The target is a RelE/ParE family toxin of a type II toxin-antitoxin system from Enterobacteriaceae.

Target sequence: MRIIKLMPKANEDLEGIWYYSYHHFGEPQADRYVEHLSDVLQILSNNNIGTPRSELGEGIFVLPFERHVIYFLQSPGEIIVIRILNQNQDATRHLHWS

Starting nanobody binder, numbered sequentially: EVQLVESGGGLVQPGRSLTLSCAASGFTILYGISGWYRQAPGKQRELVAAIAVGRTDYADSVKGRFTISRDNAKNSIYLQMNSLRPEDTALYYCALSETVIKESLDVDYDYWGQGTQVTVSS

Folding the sequences together gives this model.
């Protein structure tokens, strides 16, 4: 089981997803979407899944989830989520991590 | 910048209840592992309760008496403390971690509040 951390920009991405869902569909729906994403992160922590996308940056992997794509770095004991972007966003314009 | 502000502490008699609140800004608690710690004079800080998506954990000394919860819309976590005892007297701290998935909820916490005093005495 690998530890998963969110970089600050990924935390901001989640905040945006939460509030969009909250304002358009209400709190129960926003909570369910977030809980479902948490389930996906739990699966990622326990399995070596995701697709390498080295053209986006060294060591970057992606994992699609519903209308979003999870962008992350991984190592033997740790996963660092860089961004969580809508599947229609241009990743090259939005990936700013350090 | 991330800020945590605890409130709700005070002086109470044994057997009474208090609710502690922690309002976070600059960091959404939505996925982070959050916790309440306490430190009595002359003692080490100890984990009281922790919460993550779908999980809660409690120190044995508070199980059945304390309940941690959160309100995502208010970006706040709470500690409901029932059946308070003199040994619960301590400075209570709210803490947040950038860790979202880990086997144990006793993680390294990245952000800490300044604390709110709870005093339980006759």
């Amino acid at each position: 089981m690998r530890i998963i951390k969110l970089m600050p920009k990924a935390n901001e991405d989640l905040e945006g997803i939460w509030y969009y869902s909250y304002h358009h569909f209400g709190e129960p729906q926003a909570d369910r979407y977030v809980e479902h994403l948490s389930d996906v992160l739990q699966i990622l922590s326990n399995n070596n899944i995701g697709t390498p996308r080295s053209e986006l940056g060294e060591g970057i992997f992606v994992l699609p989830f519903e209308r979003h794509v999870i962008y992350f770095l991984q190592s033997p004991g740790e996963i660092i989520v860089i961004r969580i972007l809508n599947q229609n966003q241009d990743a090259t314009r939005h990936l700013h991590w350090s | 910048e991330v800020q945590l502000v605890e409130s709700g502490g005070g002086l109470v008699q044994p057997g009474r209840s208090l609710t502690l609140s922690c309002a976070a800004s600059g960091f959404t608690i939505l996925y982070g592992i959050s916790g309440w710690y306490r430190q009595a004079p002359g003692k080490q800080r100890e984990l009281v309760a922790a919460i993550a998506v779908g999980r809660t954990d409690y120190a044995d000394s508070v199980k059945g008496r304390f309940t941690i919860s959160r309100d995502n819309a208010k970006n706040s976590i709470y500690l409901q403390m029932n059946s308070l005892r003199p040994e619960d007297t301590a400075l209570y701290y709210c803490a947040l971690s950038e860790t979202v998935i880990k086997e144990s909820l006793d993680v390294d916490y990245d952000y800490w509040g300044q604390g709110t005093q709870v005093t339980v005495s006759s």

Every structure and binding effect described here is computed rather than measured.

## Variant 1: L30W

Binder L30, in CDR1, rests against target helix residues W18 and V34. With L30W, predicted affinity diminishes relative to the starting design, which serves as the baseline. The variant cannot be placed reliably on the target, possibly because an indole is too large for the space leucine occupies.

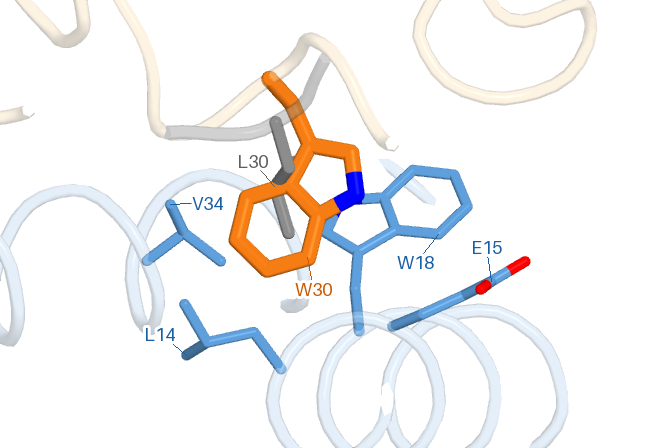
L30W beside target L14, E15, W18 and V34, with the old side chain gray, the new one orange and target residues blue. These views use one predicted model apiece and draw its polar contacts as dashes; some don't hold up in repeat predictions, and the text doesn't count them.

## Variant 2: T28V/Y31Q/I101V

Binder T28 touches target N11 and E15, Y31 meets target L14, V34, L37 and S38, and I101, in CDR3, meets target I4, L41 and Q42. Predicted engagement of the target wanes. No dependable binding geometry emerges. Reduced hydrophobic surface at binder positions 31 and 101 may contribute, but the edits cannot be separated.

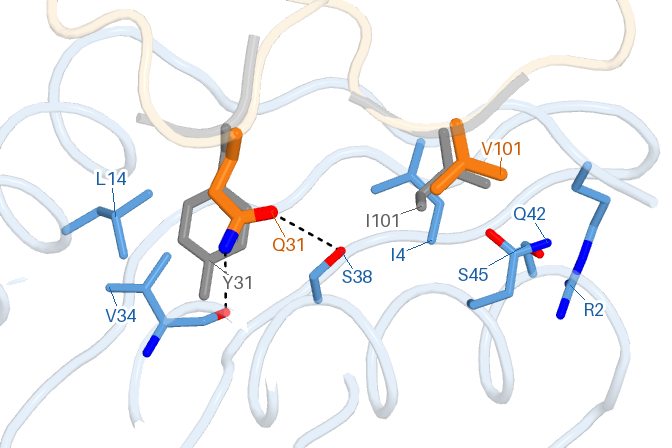
I101V and Y31Q among target I4, L14, V34, S38 and Q42.

## Variant 3: T28Q/V100T

The backbone of binder T28 hydrogen-bonds to target N11, while V100 pairs backbones with target I4 and contacts I4 and L6. With both edits, the target is expected to find the binder a looser partner. The new contacts are uncertain, though threonine would bring a hydroxyl into nonpolar surroundings.

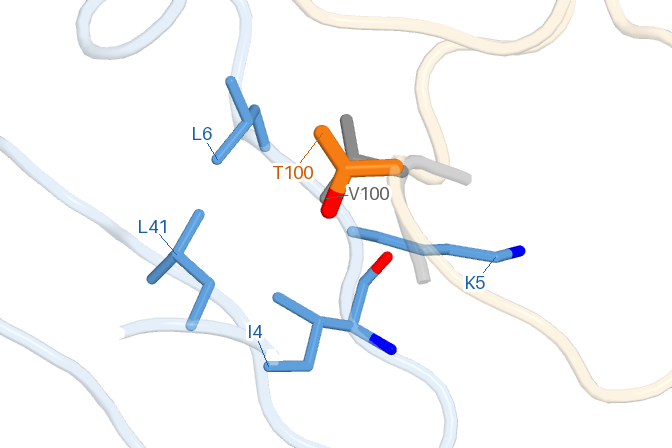
V100T, overlaid on the baseline pose, near target I4, K5, L6 and L41.

## Variant 4: Y31H/T99N/K102L

Binder Y31 lies against the target helices and hydrogen-bonds to the V34 backbone. Along the target strand, binder T99 grazes I3, I4 and K5, and binder K102 contacts I3. The variant is predicted to associate less readily than the baseline. Its placement is unresolved, but the smaller, more polar histidine may cover the helical surface poorly.

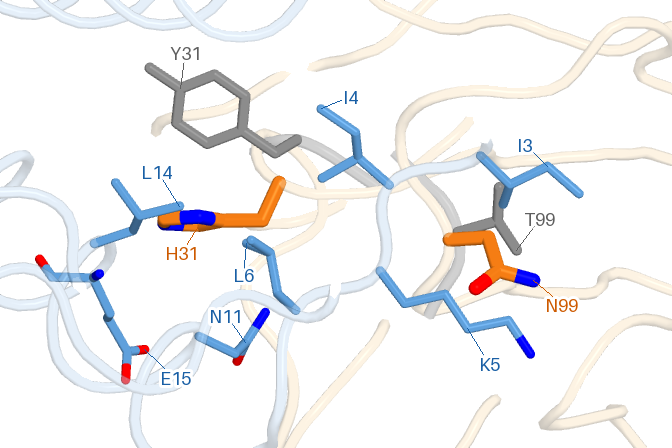
Y31H and T99N, overlaid on the baseline pose, with target I3 to L6, N11 and L14.

## Variant 5: I101E

Binder I101 forms a backbone hydrogen bond with target I4 and packs against I4, L41 and Q42. The modelled interface after I101E is plausibly as stable as before, and the baseline stays. Glutamate touches target I3 instead, as does binder T99, while binder Y31 trades target L14, V34 and L37 for I4 and L6. This rearrangement may offset the lost isoleucine contacts.

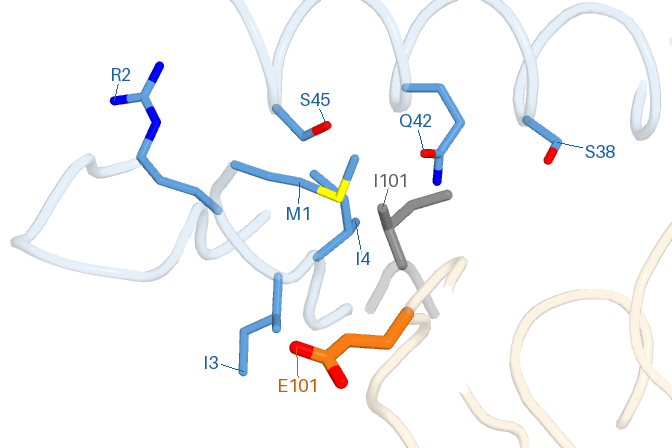
I101E with target I3, I4, Q42 and S45.

## Variant 6: T28L/I101Y/K102L

Binder T28 sits against target N11 and E15, I101 against target I4, L41 and Q42, and K102 against target I3. The prediction for this combination is a probable impairment. Without a trustworthy complex, crowding by the tyrosine ring is only one possible cause.

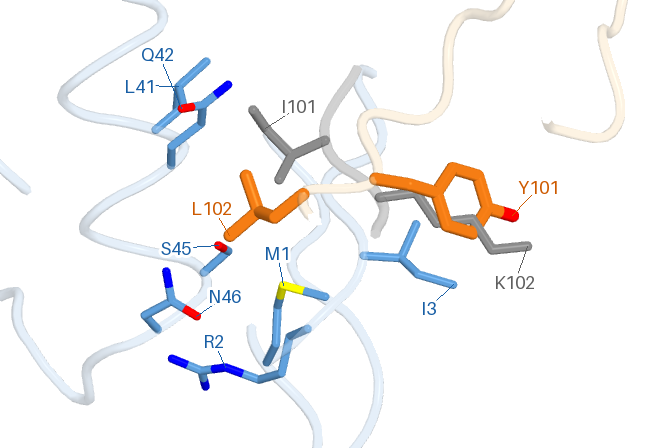
I101Y and K102L near target M1, I3, L41, Q42 and S45.

## Variant 7: V100L

Binder V100 nestles against I4 and L6 of the target strand. Computed affinity falls below the baseline with V100L. No reliable contacts can be assigned, but leucine is longer and lacks valine's strand-favoring beta branch, suggesting that shape matters here as well as hydrophobicity.

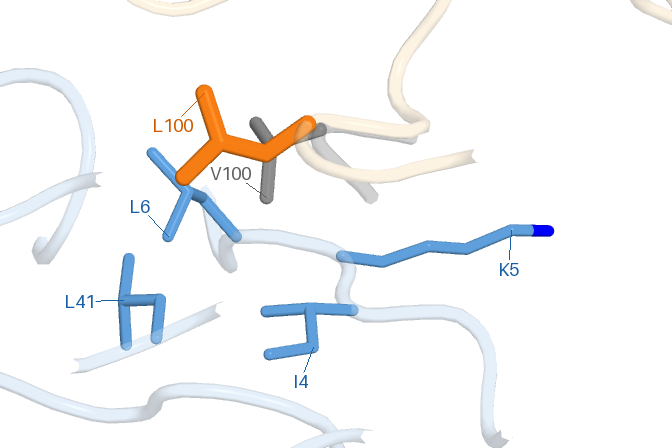
V100L beside target I4, K5, L6 and L41.

## Variant 8: I101F

Binder I101 bridges target strand residue I4 and helix residues L41 and Q42. Modelled engagement weakens with I101F, and the binding orientation is uncertain. Since glutamate is tolerated here, the rigid, bulky ring is a likelier problem than the loss of isoleucine itself.

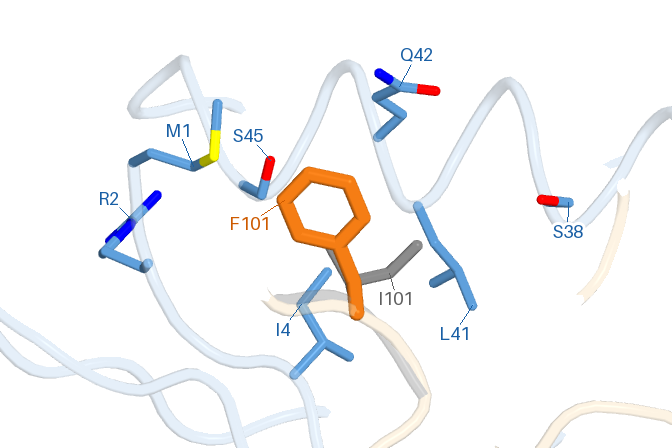
I101F among target I4, S38, L41, Q42 and S45.

## Variant 9: T28S/E98Y/E103W

Binder T28 contacts target N11 and E15, E98 pairs backbones with target L6, and E103 touches target M1. These edits are predicted to give the target a tighter partner, and the variant becomes the baseline.

Binder S28 keeps the backbone bond to target N11, Y98 packs against target P8 and N11, and W103 reaches target M1 and I3. Binder F27 loses its packing against target N11. The added aromatic surface may explain the gain, although no edit is isolated.

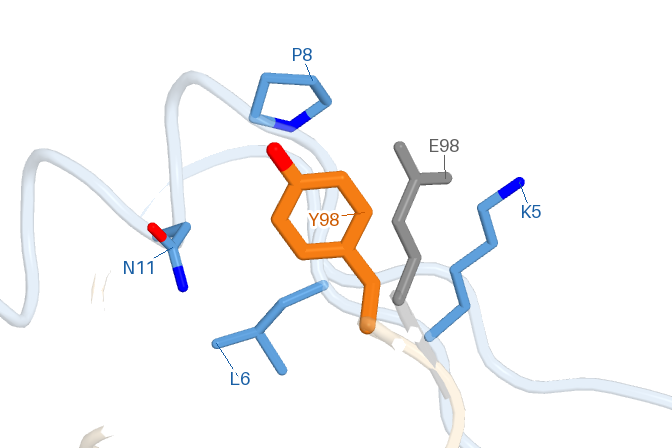
E98Y beside target K5, L6, P8 and N11.

## Variant 10: F27Y/S28V/T99I

In the new baseline, binder F27 skims target N11, S28 contacts target N11 and E15, and T99 leans on target I3. This variant is expected to associate less readily. Binder V28 preserves the serine's contacts and I99 adds target K5. Binder Y27 now packs against target N11 while Y98 ceases to, so the two tyrosines may compete.

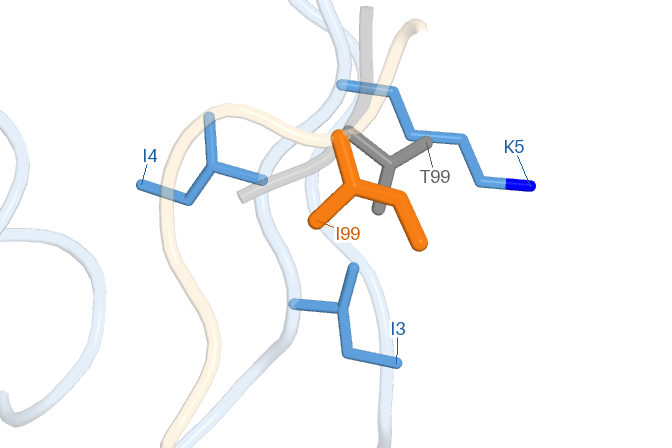
T99I alongside target I3, I4 and K5.

## Variant 11: S28Y/V100W/I101L

Binder S28 adjoins target N11 and E15, V100 bonds to the backbone of target I4, and I101 touches target I3 in this baseline. The computed interface after these edits is plausibly far less stable. No convincing arrangement is found, perhaps because two large aromatics replace small residues close to the target.

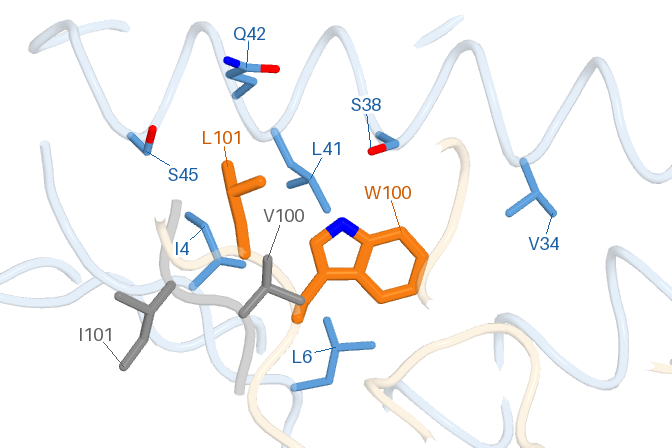
V100W and I101L with target I4, L6, S38, L41 and Q42.

## Variant 12: Y31L

Binder Y31 lies against target I4, L6, S38 and L41 in the baseline. Y31L is predicted to be a large improvement and is carried forward. Leucine contacts target L6, L14, L37 and S38. A compact aliphatic side chain probably fits this leucine-rich patch better than tyrosine, with no hydroxyl to accommodate.

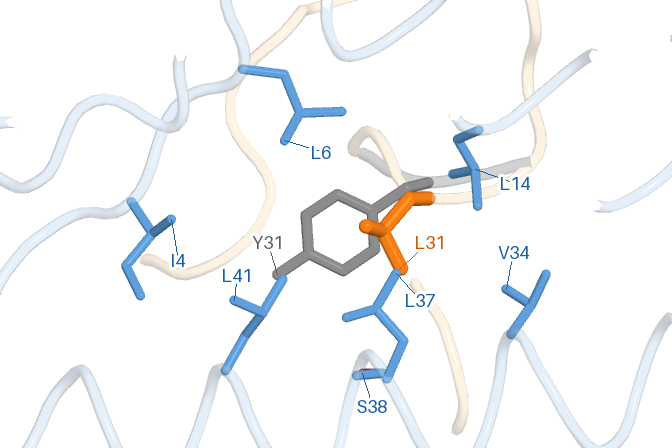
Y31L among target I4, L6, L14, L37, S38 and L41.

## Variant 13: S28R/L30K

Binder S28 meets target N11 and E15, and L30 now rests on target L14, W18 and V34. Predicted affinity drops sharply from the baseline with S28R/L30K. The contacts cannot be established, but burying a charged lysine in that hydrophobic patch would likely be costly.

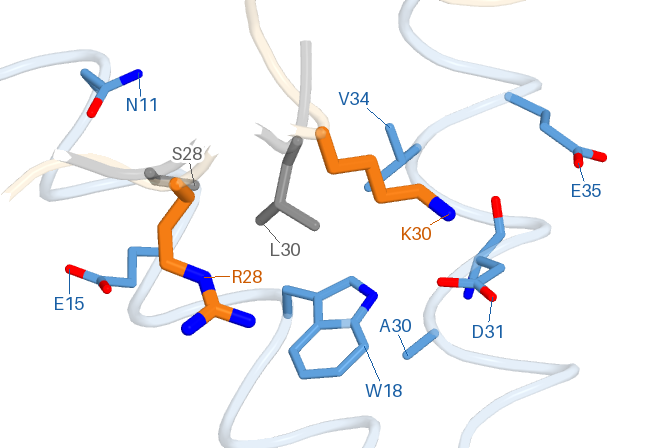
L30K and S28R, overlaid on the baseline pose, near target N11, E15, W18 and V34.

## Variant 14: V100M/K102F

Binder V100 contacts target I4 and L6, and K102 contacts target I3. Computed engagement wanes greatly. Binder M100 adds target L41, and F102 moves onto target I4, L41, Q42 and S45. Meanwhile, binder I101 loses its backbone bond and packing with target I4, and Y98 leaves target P8. The new packing seems to come at the expense of strand pairing.

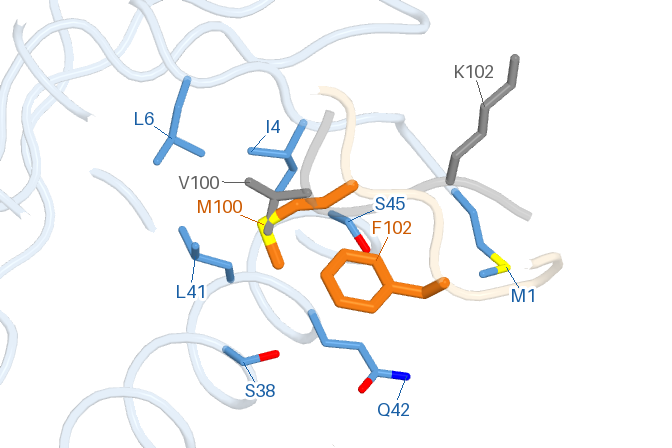
V100M and K102F with target I4, L6, L41, Q42 and S45.

## Variant 15: T99K

Binder T99 makes only glancing contact with target I3, I4 and K5. With T99K, the target is expected to find a much looser partner. Lysine packs against target I3 and K5, while binder I101 shifts to target I3, giving up L41 and its bond and packing with I4. That shift, or the like charge of target K5, may be responsible.

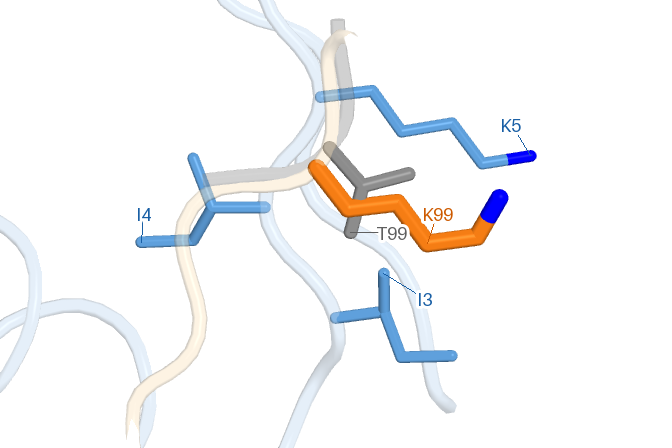
T99K alongside target I3, I4 and K5.

## Variant 16: K102A/W103E

Binder K102 and W103 both lean on target I3. The variant is predicted to associate more readily and becomes the baseline. Binder A102 only brushes target M1, and the restored E103 packs against it. These contacts do not explain the gain, though less positive charge near the target's basic N-terminal segment might help.

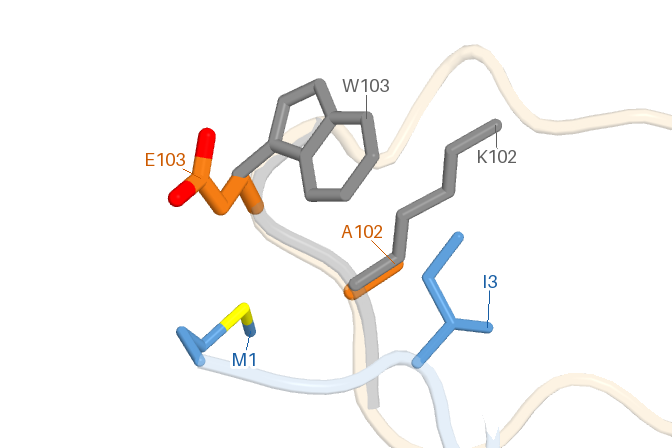
W103E and K102A near target M1 and I3.

## Variant 17: L31S/Y98D/I101W

Binder L31 contacts target L6, L14, L37 and S38, Y98 contacts target L6, P8 and N11, and I101 contacts target I4, L41 and Q42. The modelled interface is plausibly much less stable after these edits.

Binder S31 hydrogen-bonds to target N11 instead, and D98 scarcely reaches the strand. Binder W101 keeps the backbone bond and spreads onto target M1, R2 and S45. Lost hydrophobic packing at binder positions 31 and 98 may outweigh these additions.

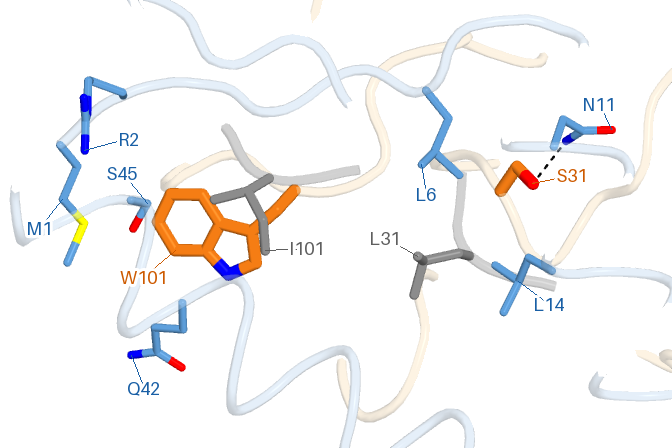
I101W and L31S with target M1, R2, N11, L14, Q42 and S45.

## Variant 18: V53N

Binder V53, in CDR2, sits against target helix residues E35 and S38. The prediction for V53N is a probable wash, so valine stays. Asparagine hydrogen-bonds to target S38 but loses the E35 contact, apparently an even trade.

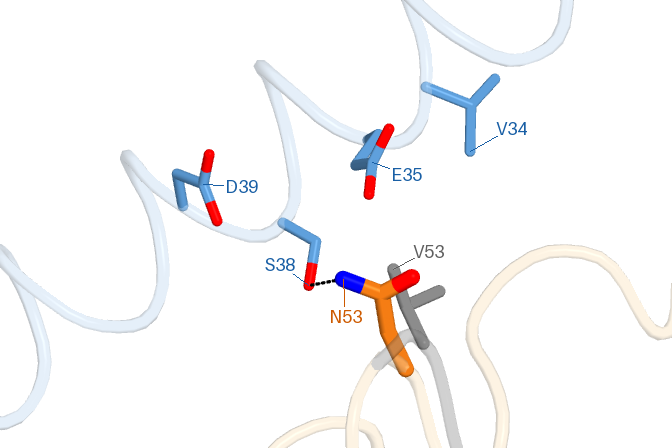
V53N beside target V34, E35, S38 and D39.

## Final design and target preferences

The best design is variant 16, which carries T28S/Y31L/E98Y/K102A and is predicted to bind far better than the start.

Final sequence: EVQLVESGGGLVQPGRSLTLSCAASGFSILLGISGWYRQAPGKQRELVAAIAVGRTDYADSVKGRFTISRDNAKNSIYLQMNSLRPEDTALYYCALSYTVIAESLDVDYDYWGQGTQVTVSS

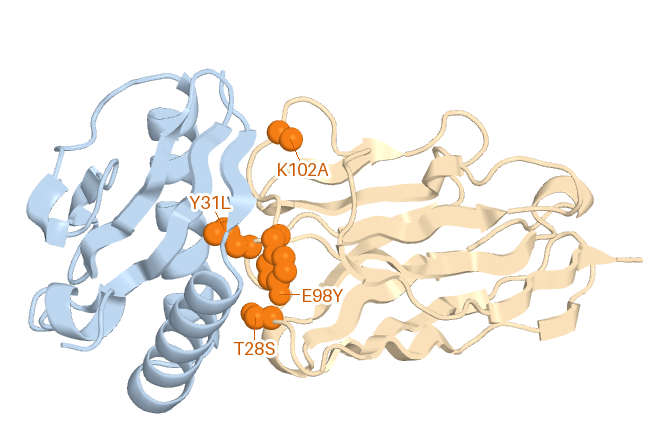
The final complex, with the target pale blue, the binder pale orange and side chains that differ from the start as orange spheres.

On the target's hydrophobic helical face, the predictions favor medium-sized aliphatic side chains in CDR1. Binder L30 covers target L14 and W18, and L31, the best-supported single edit, meets target L6, L14 and L37. Binder S28 contributes a backbone bond to target N11, framework residues N72 and A73 add contacts with target W18, D31 and Y22, and binder position 53 accepts valine or asparagine.

Along the target strand, they favor CDR3 backbone pairing with I4 and L6, supported by binder Y98 over target P8, a compact V100 and I101, although glutamate is tolerated at 101. Binder A102 with E103 is preferred to lysine with tryptophan.

The predictions argue against tryptophan at binder position 30, lysine at 99, leucine at 100 and phenylalanine at 101. Combined edits also caution, less directly, against charge at 30, polar replacements at 31, and extra packing that disrupts the backbone pairing with the target strand.